Student: The target is an Ada DNA repair metal-binding domain-containing protein, with this sequence: MTPARTYTLLSAAGSYSSTTPGTLGGHRRSRIYGRLDCPSALRAIARGGYVQHRVFFADESTAVEAGYRPCGVCMREAYAAWKRAAR

The starting antibody Fv, numbered sequentially along each chain, is: VH: QVQLVESGGGVVQPGRSLRLSCAASGFTFSDYFMHWVRQAPGKGLEWVALIIFDNGIKYYSDSVKGRFTISRDNSKNTLYLQLKSLRPDDTAVYYCVGQDAYSTGSFDFHWGQGTLVTVSS VL: DIQMTQSPSSLSASIGDRVTITCRASRHIEDDLNWYQHKPGRAPKLLIYEASKLHAGVPSRFSGSGSGTDFTFTISSLQPEDFATYYCQQMVSTPWAFGGGTKVDIK

Co-folded model of the target and the binder:
Amino acid sequence: MTPARTYTLLSAAGSYSSTTPGTLGGHRRSRIYGRLDCPSALRAIARGGYVQHRVFFADESTAVEAGYRPCGVCMREAYAAWKRAAR
Amino acid sequence: QVQLVESGGGVVQPGRSLRLSCAASGFTFSDYFMHWVRQAPGKGLEWVALIIFDNGIKYYSDSVKGRFTISRDNSKNTLYLQLKSLRPDDTAVYYCVGQDAYSTGSFDFHWGQGTLVTVSS
Amino acid sequence: DIQMTQSPSSLSASIGDRVTITCRASRHIEDDLNWYQHKPGRAPKLLIYEASKLHAGVPSRFSGSGSGTDFTFTISSLQPEDFATYYCQQMVSTPWAFGGGTKVDIK
């Protein structure tokens, strides 16, 4: 039996341990969140500089509450709504 | 105990194909980005390919692009490398390498023991 | 792509000597650099990660320093089991770039 692992997730209150991996990823400098399989994020990870700033969220509401905005590539509808609200 | 065990290496003629396998145990395989790295006789280490998660995103070195295919089966904890159109300069020990997708920064990777591929007439 | 220039390509030293190996990156890579020991017939063994952090179980005679583009790996007192080839590796992006390696022979 593979030992259970823990994951470091982020919330508005800070980092915490979870037995469940995050469902979304984020970049703590740009404050952008998105899907774990976002092509832009994965390309950035593969090309460098992104990994050391990567954070993980349990869900979208947690990411938003932590002050992150949706990715314009992989969260197009949410980003469009966010952009409209920012006007 | 963390283990990565490569298999499928052997001696083949130029132009032929091989499939390498890497069996993983002792860690959550689906949490890892998986790489192949090779070392030709008397040469340094050369990165070959990367597969990110189960979603089919793959990257290849220019030396193997179009000829090699990386794949994985998370239900079997196994990584694969399909080597086609083999050339003598593909002769190398091929290593399976695991990179934790849920960590930040560069730290502990898991390396296999390697499997030897020899391409000769 | 990031190129790693490692020097020297080989060296000979006596047991107890201080050994120093350098790597230079073609681009700024912060501290995202690993050092490996590789012995024939074995998998590469991680010694140093994040340029200066000692991996678990690695003897304290091994150390690393540097950031940005210039990095140094040191064995403070060479032991017989340290006969190996050493590699630096940038960990910023694929393609991963390895230094050309430094073969350390015990005289």

Where do they meet?

Tutor: The site spans helical residues such as Leu42, Ile45, Ala46 and Val51, strand residues including Tyr7, Thr8 and Phe56, and loops bearing Arg5, Arg28 and Arg29. Antibody residues carry VH or VL here; the rest are the target's. Initially, VH Asp31 and VH Asp100 form salt bridges with Arg5, CDR-H2 rests against Leu42 and Ala46, and CDR-L3 meets Ala46 through Gly48. All structures and binding outcomes are predictions, with no affinity measurements behind them.

Student: What does VH Tyr102→Leu with VL Val92→Tyr do?

Tutor: The pair is less likely to bind, by the model. VH Tyr102, in CDR-H3, lay against Tyr7, Pro21 and Phe56, and VL Val92 against Gly48. The variant cannot be placed reliably, and this step cannot separate the two replacements.

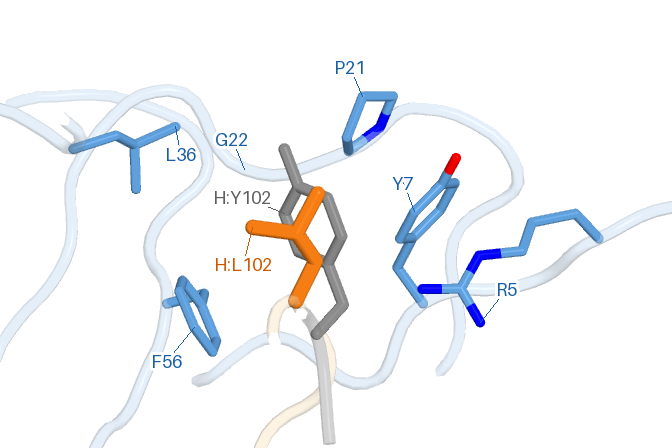
VH Tyr102→Leu near target Tyr7, Pro21 and Phe56, with the old side chain gray, the new one orange and target residues blue. In every panel, a dashed line is a polar contact in that particular model; some don't hold up in repeat predictions, and the text doesn't count them.

Student: And VH Ser103→Gly?

Tutor: Predicted binding is about the same. Serine only grazed Val51; glycine grazes it along with Arg54 and Phe56. Elsewhere, VH Phe33 meets Val51, VL Asp31 pairs with Arg29 and VL Asp32 hydrogen-bonds to His53, while VH Tyr102 leaves Pro21. With no net gain, the start remains the current lead.

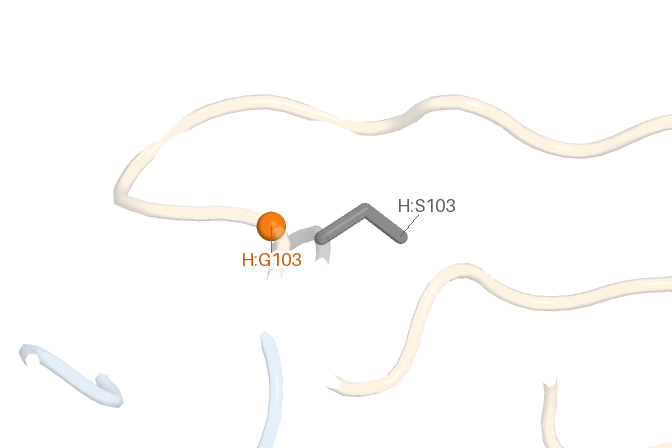
VH Ser103→Gly, with no target residue near enough to draw.

Student: What about VH Asp100→Thr?

Tutor: The model makes binding less likely and finds no convincing arrangement. Neutral threonine cannot reproduce the aspartate's salt bridge to Arg5, which suggests that charge pair helps anchor CDR-H3.

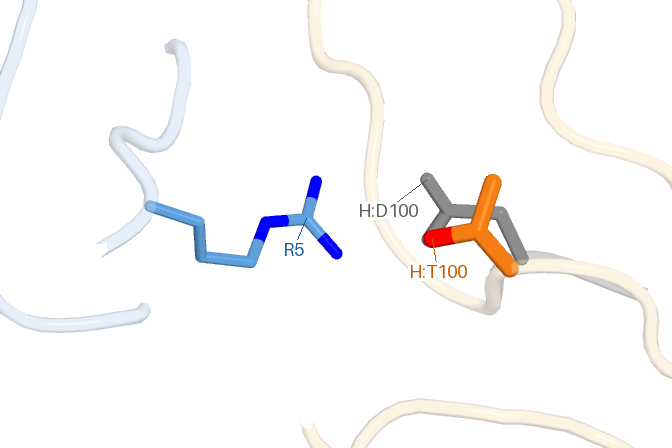
VH Asp100→Thr beside target Arg5, overlaid on the earlier design's pose.

Student: Suppose CDR-H3 takes VH Ala101→Asp and VH Gly105→Glu?

Tutor: That design is predicted less likely to bind. The small originals skimmed Phe56 and Gln52 respectively, and the variant's placement is uncertain. Larger, charged groups may fit poorly there, but either could be responsible.

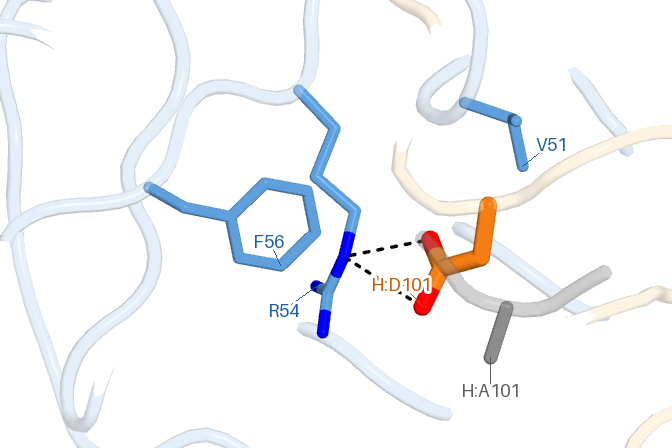
VH Ala101→Asp near target Val51, Arg54 and Phe56.

Student: How does VH Phe53→Tyr fare?

Tutor: It is more likely to bind, by the model, and becomes the current lead. In CDR-H2, phenylalanine merely brushed Leu36 and Leu42, whereas tyrosine sits firmly against Leu42. The added hydroxyl may help position the ring.

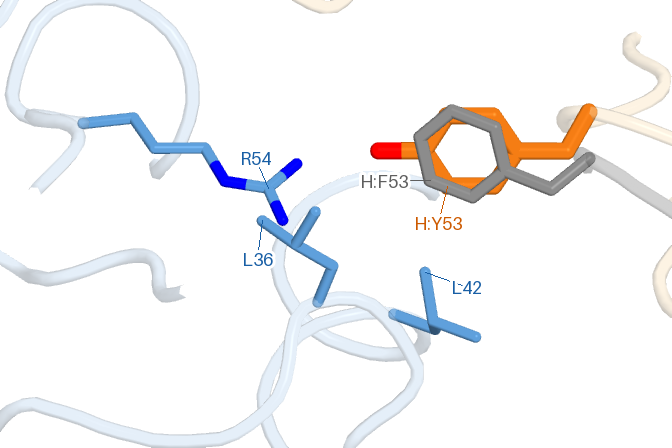
VH Phe53→Tyr among target Leu36, Leu42 and Arg54.

Student: And VH Tyr53→Ser?

Tutor: Binding becomes less likely in the model. Serine loses the Leu42 contact and makes no lasting substitute, so a hydroxyl without the ring's reach seems insufficient. Tyrosine stays.

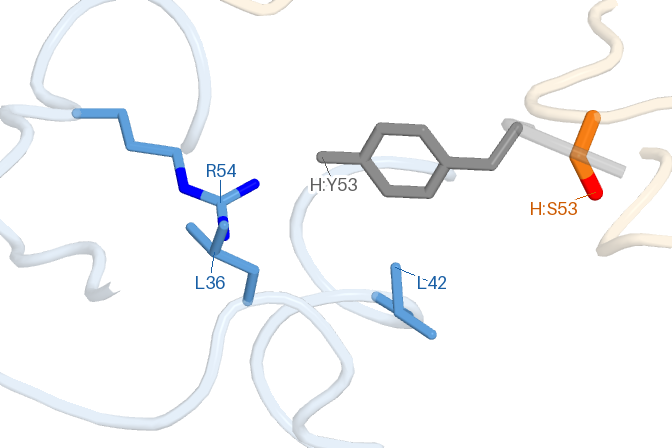
VH Tyr53→Ser near target Leu36, Leu42 and Arg54.

Student: What happens with VL Ser93→Lys?

Tutor: The prediction hardly moves, so serine is kept. This CDR-L3 residue lay against Arg47 with a backbone-to-backbone hydrogen bond; lysine only skirts Arg47 and Gly48. The contacts don't explain why that loss is tolerated.

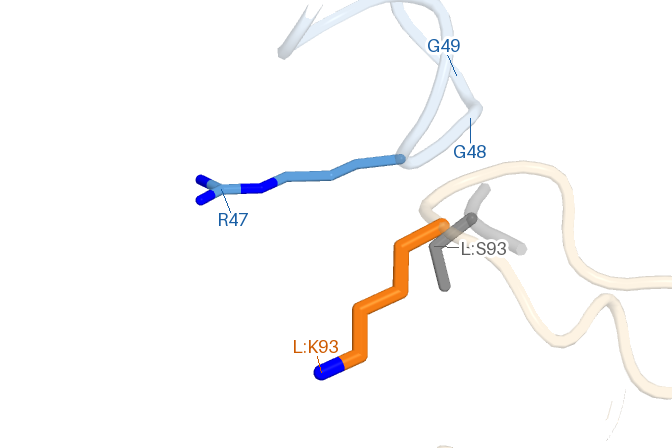
VL Ser93→Lys beside target Arg47, Gly48 and Gly49.

Student: What of VH Thr28→Val together with VH Tyr59→Arg?

Tutor: Together they make binding more likely, by the model, and both enter the current lead. In CDR-H1, valine nestles against Arg5, which threonine scarcely reached. In CDR-H2, arginine keeps tyrosine's contact with Ala46 and adds a hydrogen bond to its backbone, though it brings positive charge near Arg47. VH Phe33 gains Val51, while VH Tyr102 loses Leu36 and VL Ser93 stops resting on Arg47. Neither replacement can be credited alone.

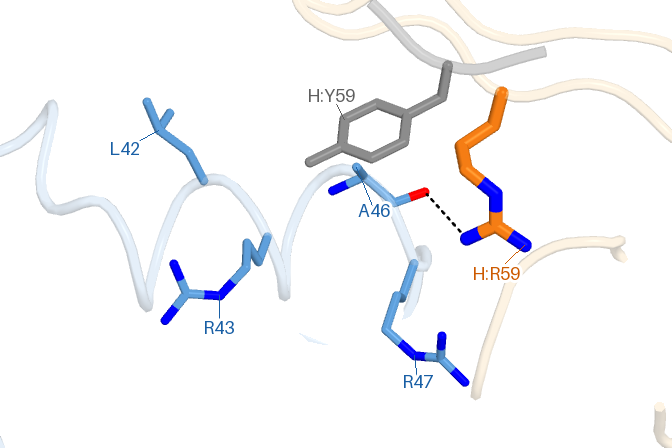
VH Tyr59→Arg near target Leu42, Arg43, Ala46 and Arg47.

Student: Does VL Met91→Tyr change anything?

Tutor: It is about as likely to bind, by the model, and is not carried forward. Methionine's backbone hydrogen-bonded to Gln52, whereas tyrosine has no persistent contact, so that bond appears dispensable.

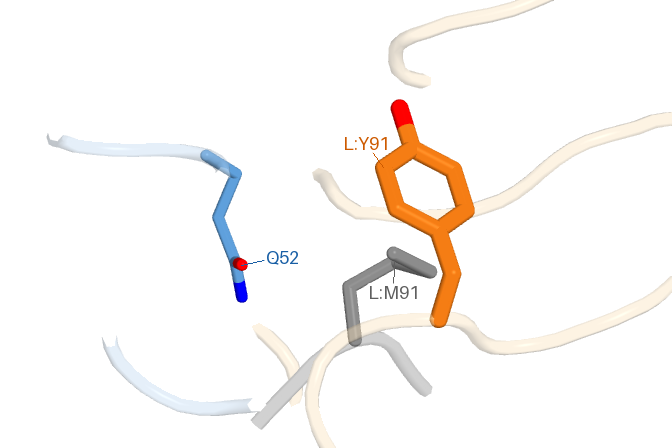
VL Met91→Tyr beside target Gln52.

Student: What about VH Tyr53→Pro?

Tutor: The model rates it less likely to bind. The Leu42 contact disappears, and VH Ile52 leaves Ile45, although VH Phe107 gains Gln52. Proline, like serine, probably lacks the reach, and it may also distort the loop.

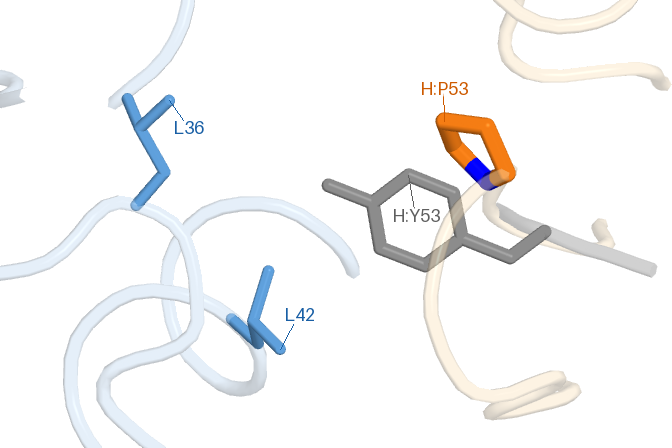
VH Tyr53→Pro near target Leu36 and Leu42.

Student: And VH Asp31→Tyr, in CDR-H1?

Tutor: This variant is predicted less likely to bind. Tyrosine lies against Tyr7 and Pro21 but gives up the salt bridge to Arg5 and hydrogen bond to Tyr7. VH Tyr102 gains Leu36, while VH Val28, VH Phe33 and VH Ile52 come away from Arg5, Val51 and Ile45 respectively. Ring packing seems a poor trade for the carboxylate, so aspartate stays.

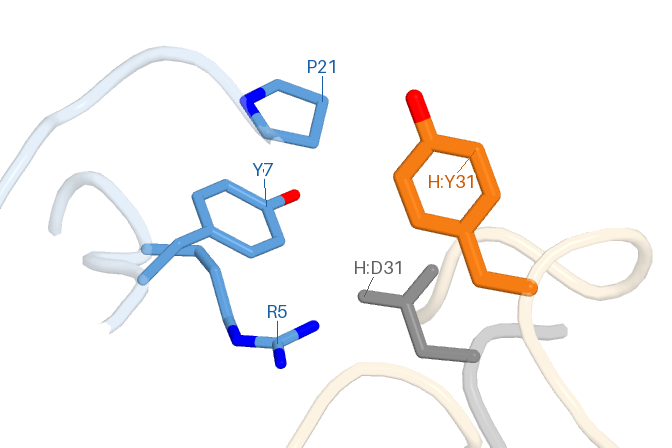
VH Asp31→Tyr among target Arg5, Tyr7 and Pro21.

Student: Where does VH Phe33→Leu leave the design?

Tutor: More likely to bind, by the model, making it the current lead. Both side chains contact Ile45 and Val51 from CDR-H1, so the partners alone don't explain the gain. Smaller, more flexible leucine may fit that hydrophobic patch better.

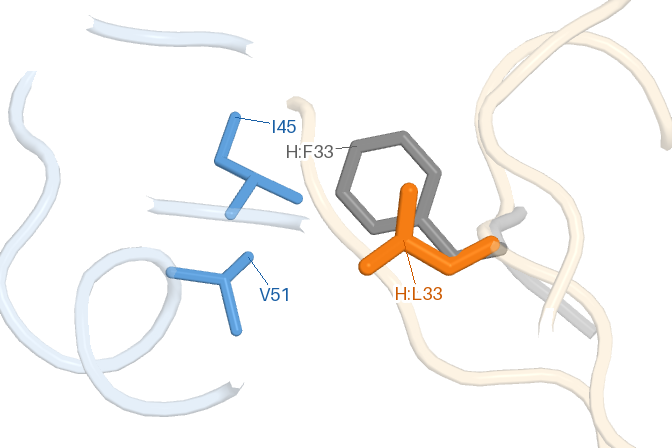
VH Phe33→Leu against target Ile45 and Val51.

Student: What does VL Asp31→Glu do?

Tutor: Modelled binding is essentially unchanged, and aspartate is retained. Glutamate keeps the charge but loses the CDR-L1 salt bridge to Arg29, suggesting that this particular pair contributes little.

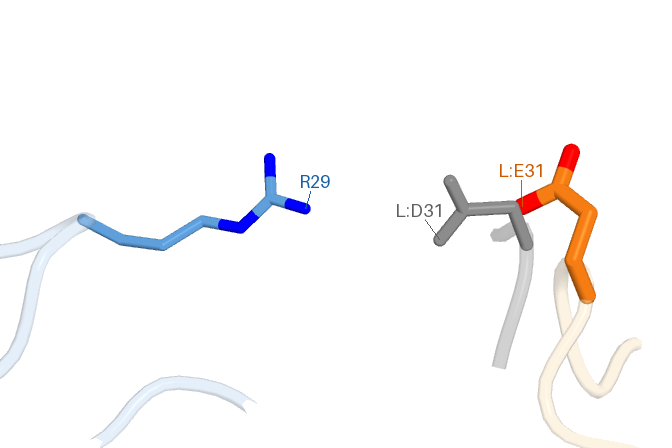
VL Asp31→Glu near target Arg29.

Student: And VH Phe107→His?

Tutor: The model finds little difference, so phenylalanine remains. Its ring lay against Gln52, while the more polar histidine holds no stable contact. That part of CDR-H3 seems to bear little load.

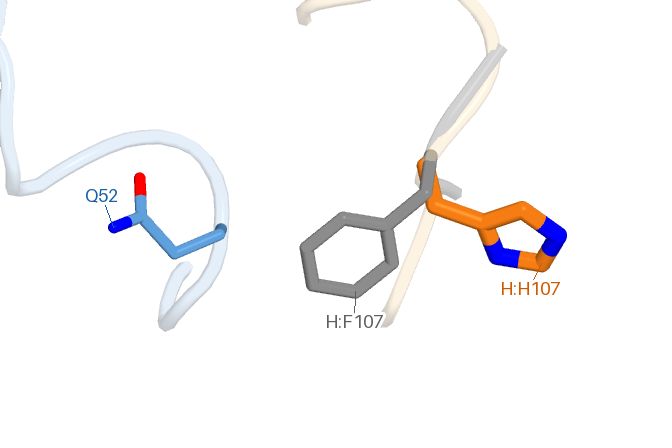
VH Phe107→His near target Gln52.

Student: How about VH Gln99→Trp?

Tutor: It is far less likely to bind, by the model. Glutamine only brushed Val51, yet with tryptophan no credible complex emerges. The bulky ring may crowd the interface or reshape CDR-H3 from its base; a light contact need not mean spare room.

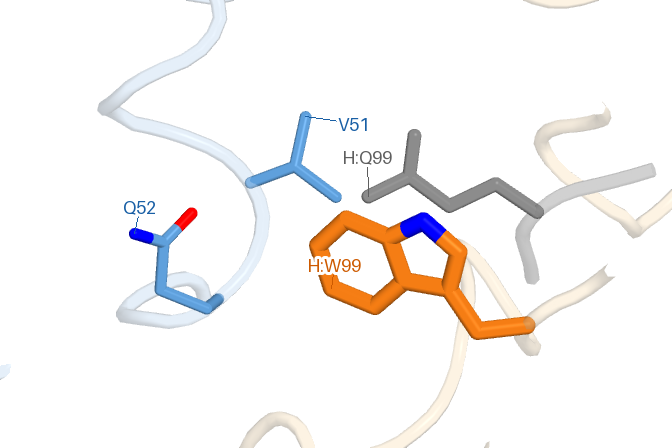
VH Gln99→Trp near target Val51 and Gln52.

Student: What comes of VH Tyr102→Ile?

Tutor: The predicted chance of binding holds level, and tyrosine is kept. Isoleucine preserves contact with Tyr7 and exchanges Leu36 for Phe56, while VL Asp32 gains Gln52. A nonaromatic hydrophobic side chain apparently serves here too.

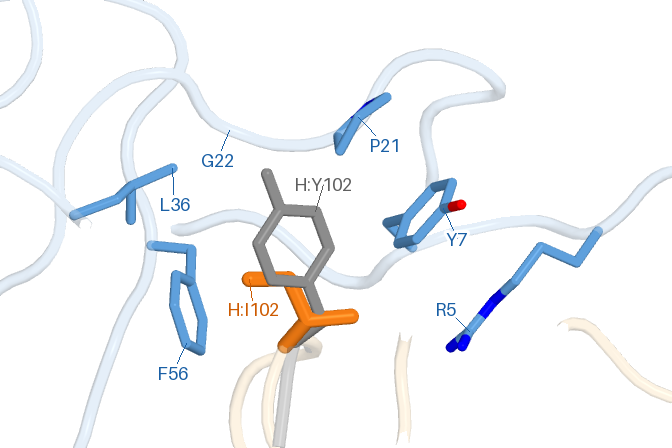
VH Tyr102→Ile near target Tyr7, Leu36 and Phe56.

Student: And VH Thr104→Tyr?

Tutor: By the model it is more likely to bind, and it becomes the current lead. This CDR-H3 position keeps its backbone-to-backbone hydrogen bond with Thr8 and its packing against Thr8 and Val55. Threonine's side-chain hydrogen bonds to the Thr8 and Phe56 backbones go, but tyrosine reaches Arg28, lying against it and hydrogen-bonding to it. VL Glu50 loses its salt bridge to Arg28, and VH Ile57 gains Ala46. Aromatic rings pair well with arginine, which plausibly outweighs the losses.

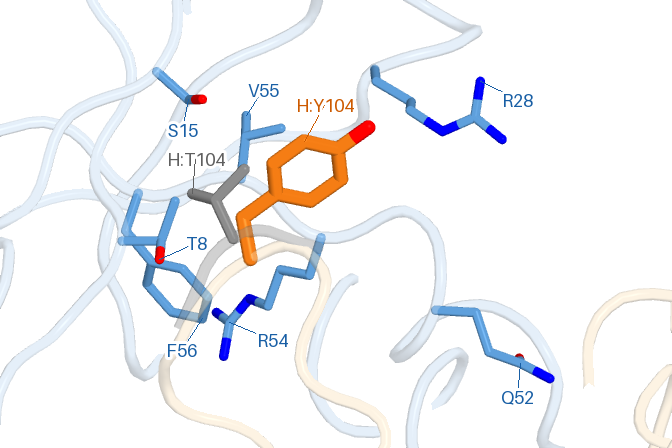
VH Thr104→Tyr near target Thr8, Arg28, Val55 and Phe56.

Student: What about VH Tyr102→Leu on its own?

Tutor: It is about as likely to bind, by the model, so tyrosine stays. Leucine keeps Tyr7 and trades Pro21 and Leu36 for Phe56, much as isoleucine did. This casts suspicion on VL Val92→Tyr in the first step, though the surrounding design has since changed.

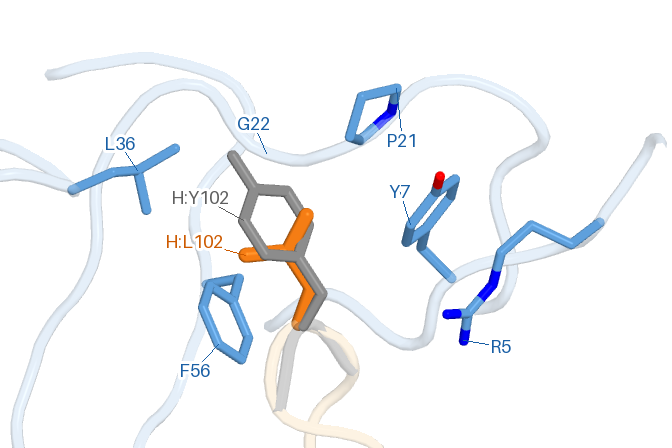
VH Tyr102→Leu near target Tyr7, Pro21, Leu36 and Phe56.

Student: Which design is best overall?

Tutor: The one carrying VH Thr28→Val, Phe33→Leu, Phe53→Tyr, Tyr59→Arg and Thr104→Tyr, with VL unchanged. By the model it is far more likely to bind than the start, and its interface is confidently predicted. Its sequence is: VH: QVQLVESGGGVVQPGRSLRLSCAASGFVFSDYLMHWVRQAPGKGLEWVALIIYDNGIKRYSDSVKGRFTISRDNSKNTLYLQLKSLRPDDTAVYYCVGQDAYSYGSFDFHWGQGTLVTVSS VL: DIQMTQSPSSLSASIGDRVTITCRASRHIEDDLNWYQHKPGRAPKLLIYEASKLHAGVPSRFSGSGSGTDFTFTISSLQPEDFATYYCQQMVSTPWAFGGGTKVDIK

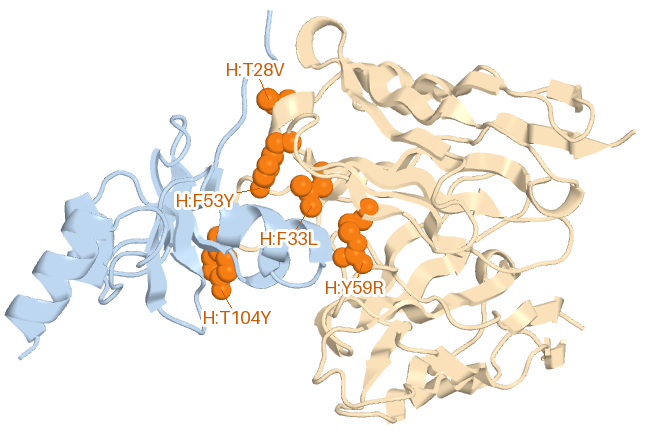
The final complex, with the target pale blue, the antibody pale orange and side chains differing from the start as orange spheres.

Student: So what does this target want from a binder?

Tutor: The predictions favor aspartates at VH 31 and VH 100 facing Arg5, and hydrophobic cover for the helix: leucine at VH 33 on Ile45, with VH Ile52, VH Ile57 and VH Tyr53 on Leu42. In the final model, that tyrosine also hydrogen-bonds to Arg54, and VL Thr94 holds the Ala46 and Arg47 backbone. They favor tyrosine at VH 104, bridging Thr8 and Arg28, while VH 102 accepts tyrosine, leucine or isoleucine against Tyr7. VH Val28 and VH Arg59 are supported as a pair.

They weigh against removing either aspartate facing Arg5, shortening VH 53, putting tryptophan at VH 99, or making VH 101 and VH 105 acidic together, and they suggest caution with bulk at VL 92.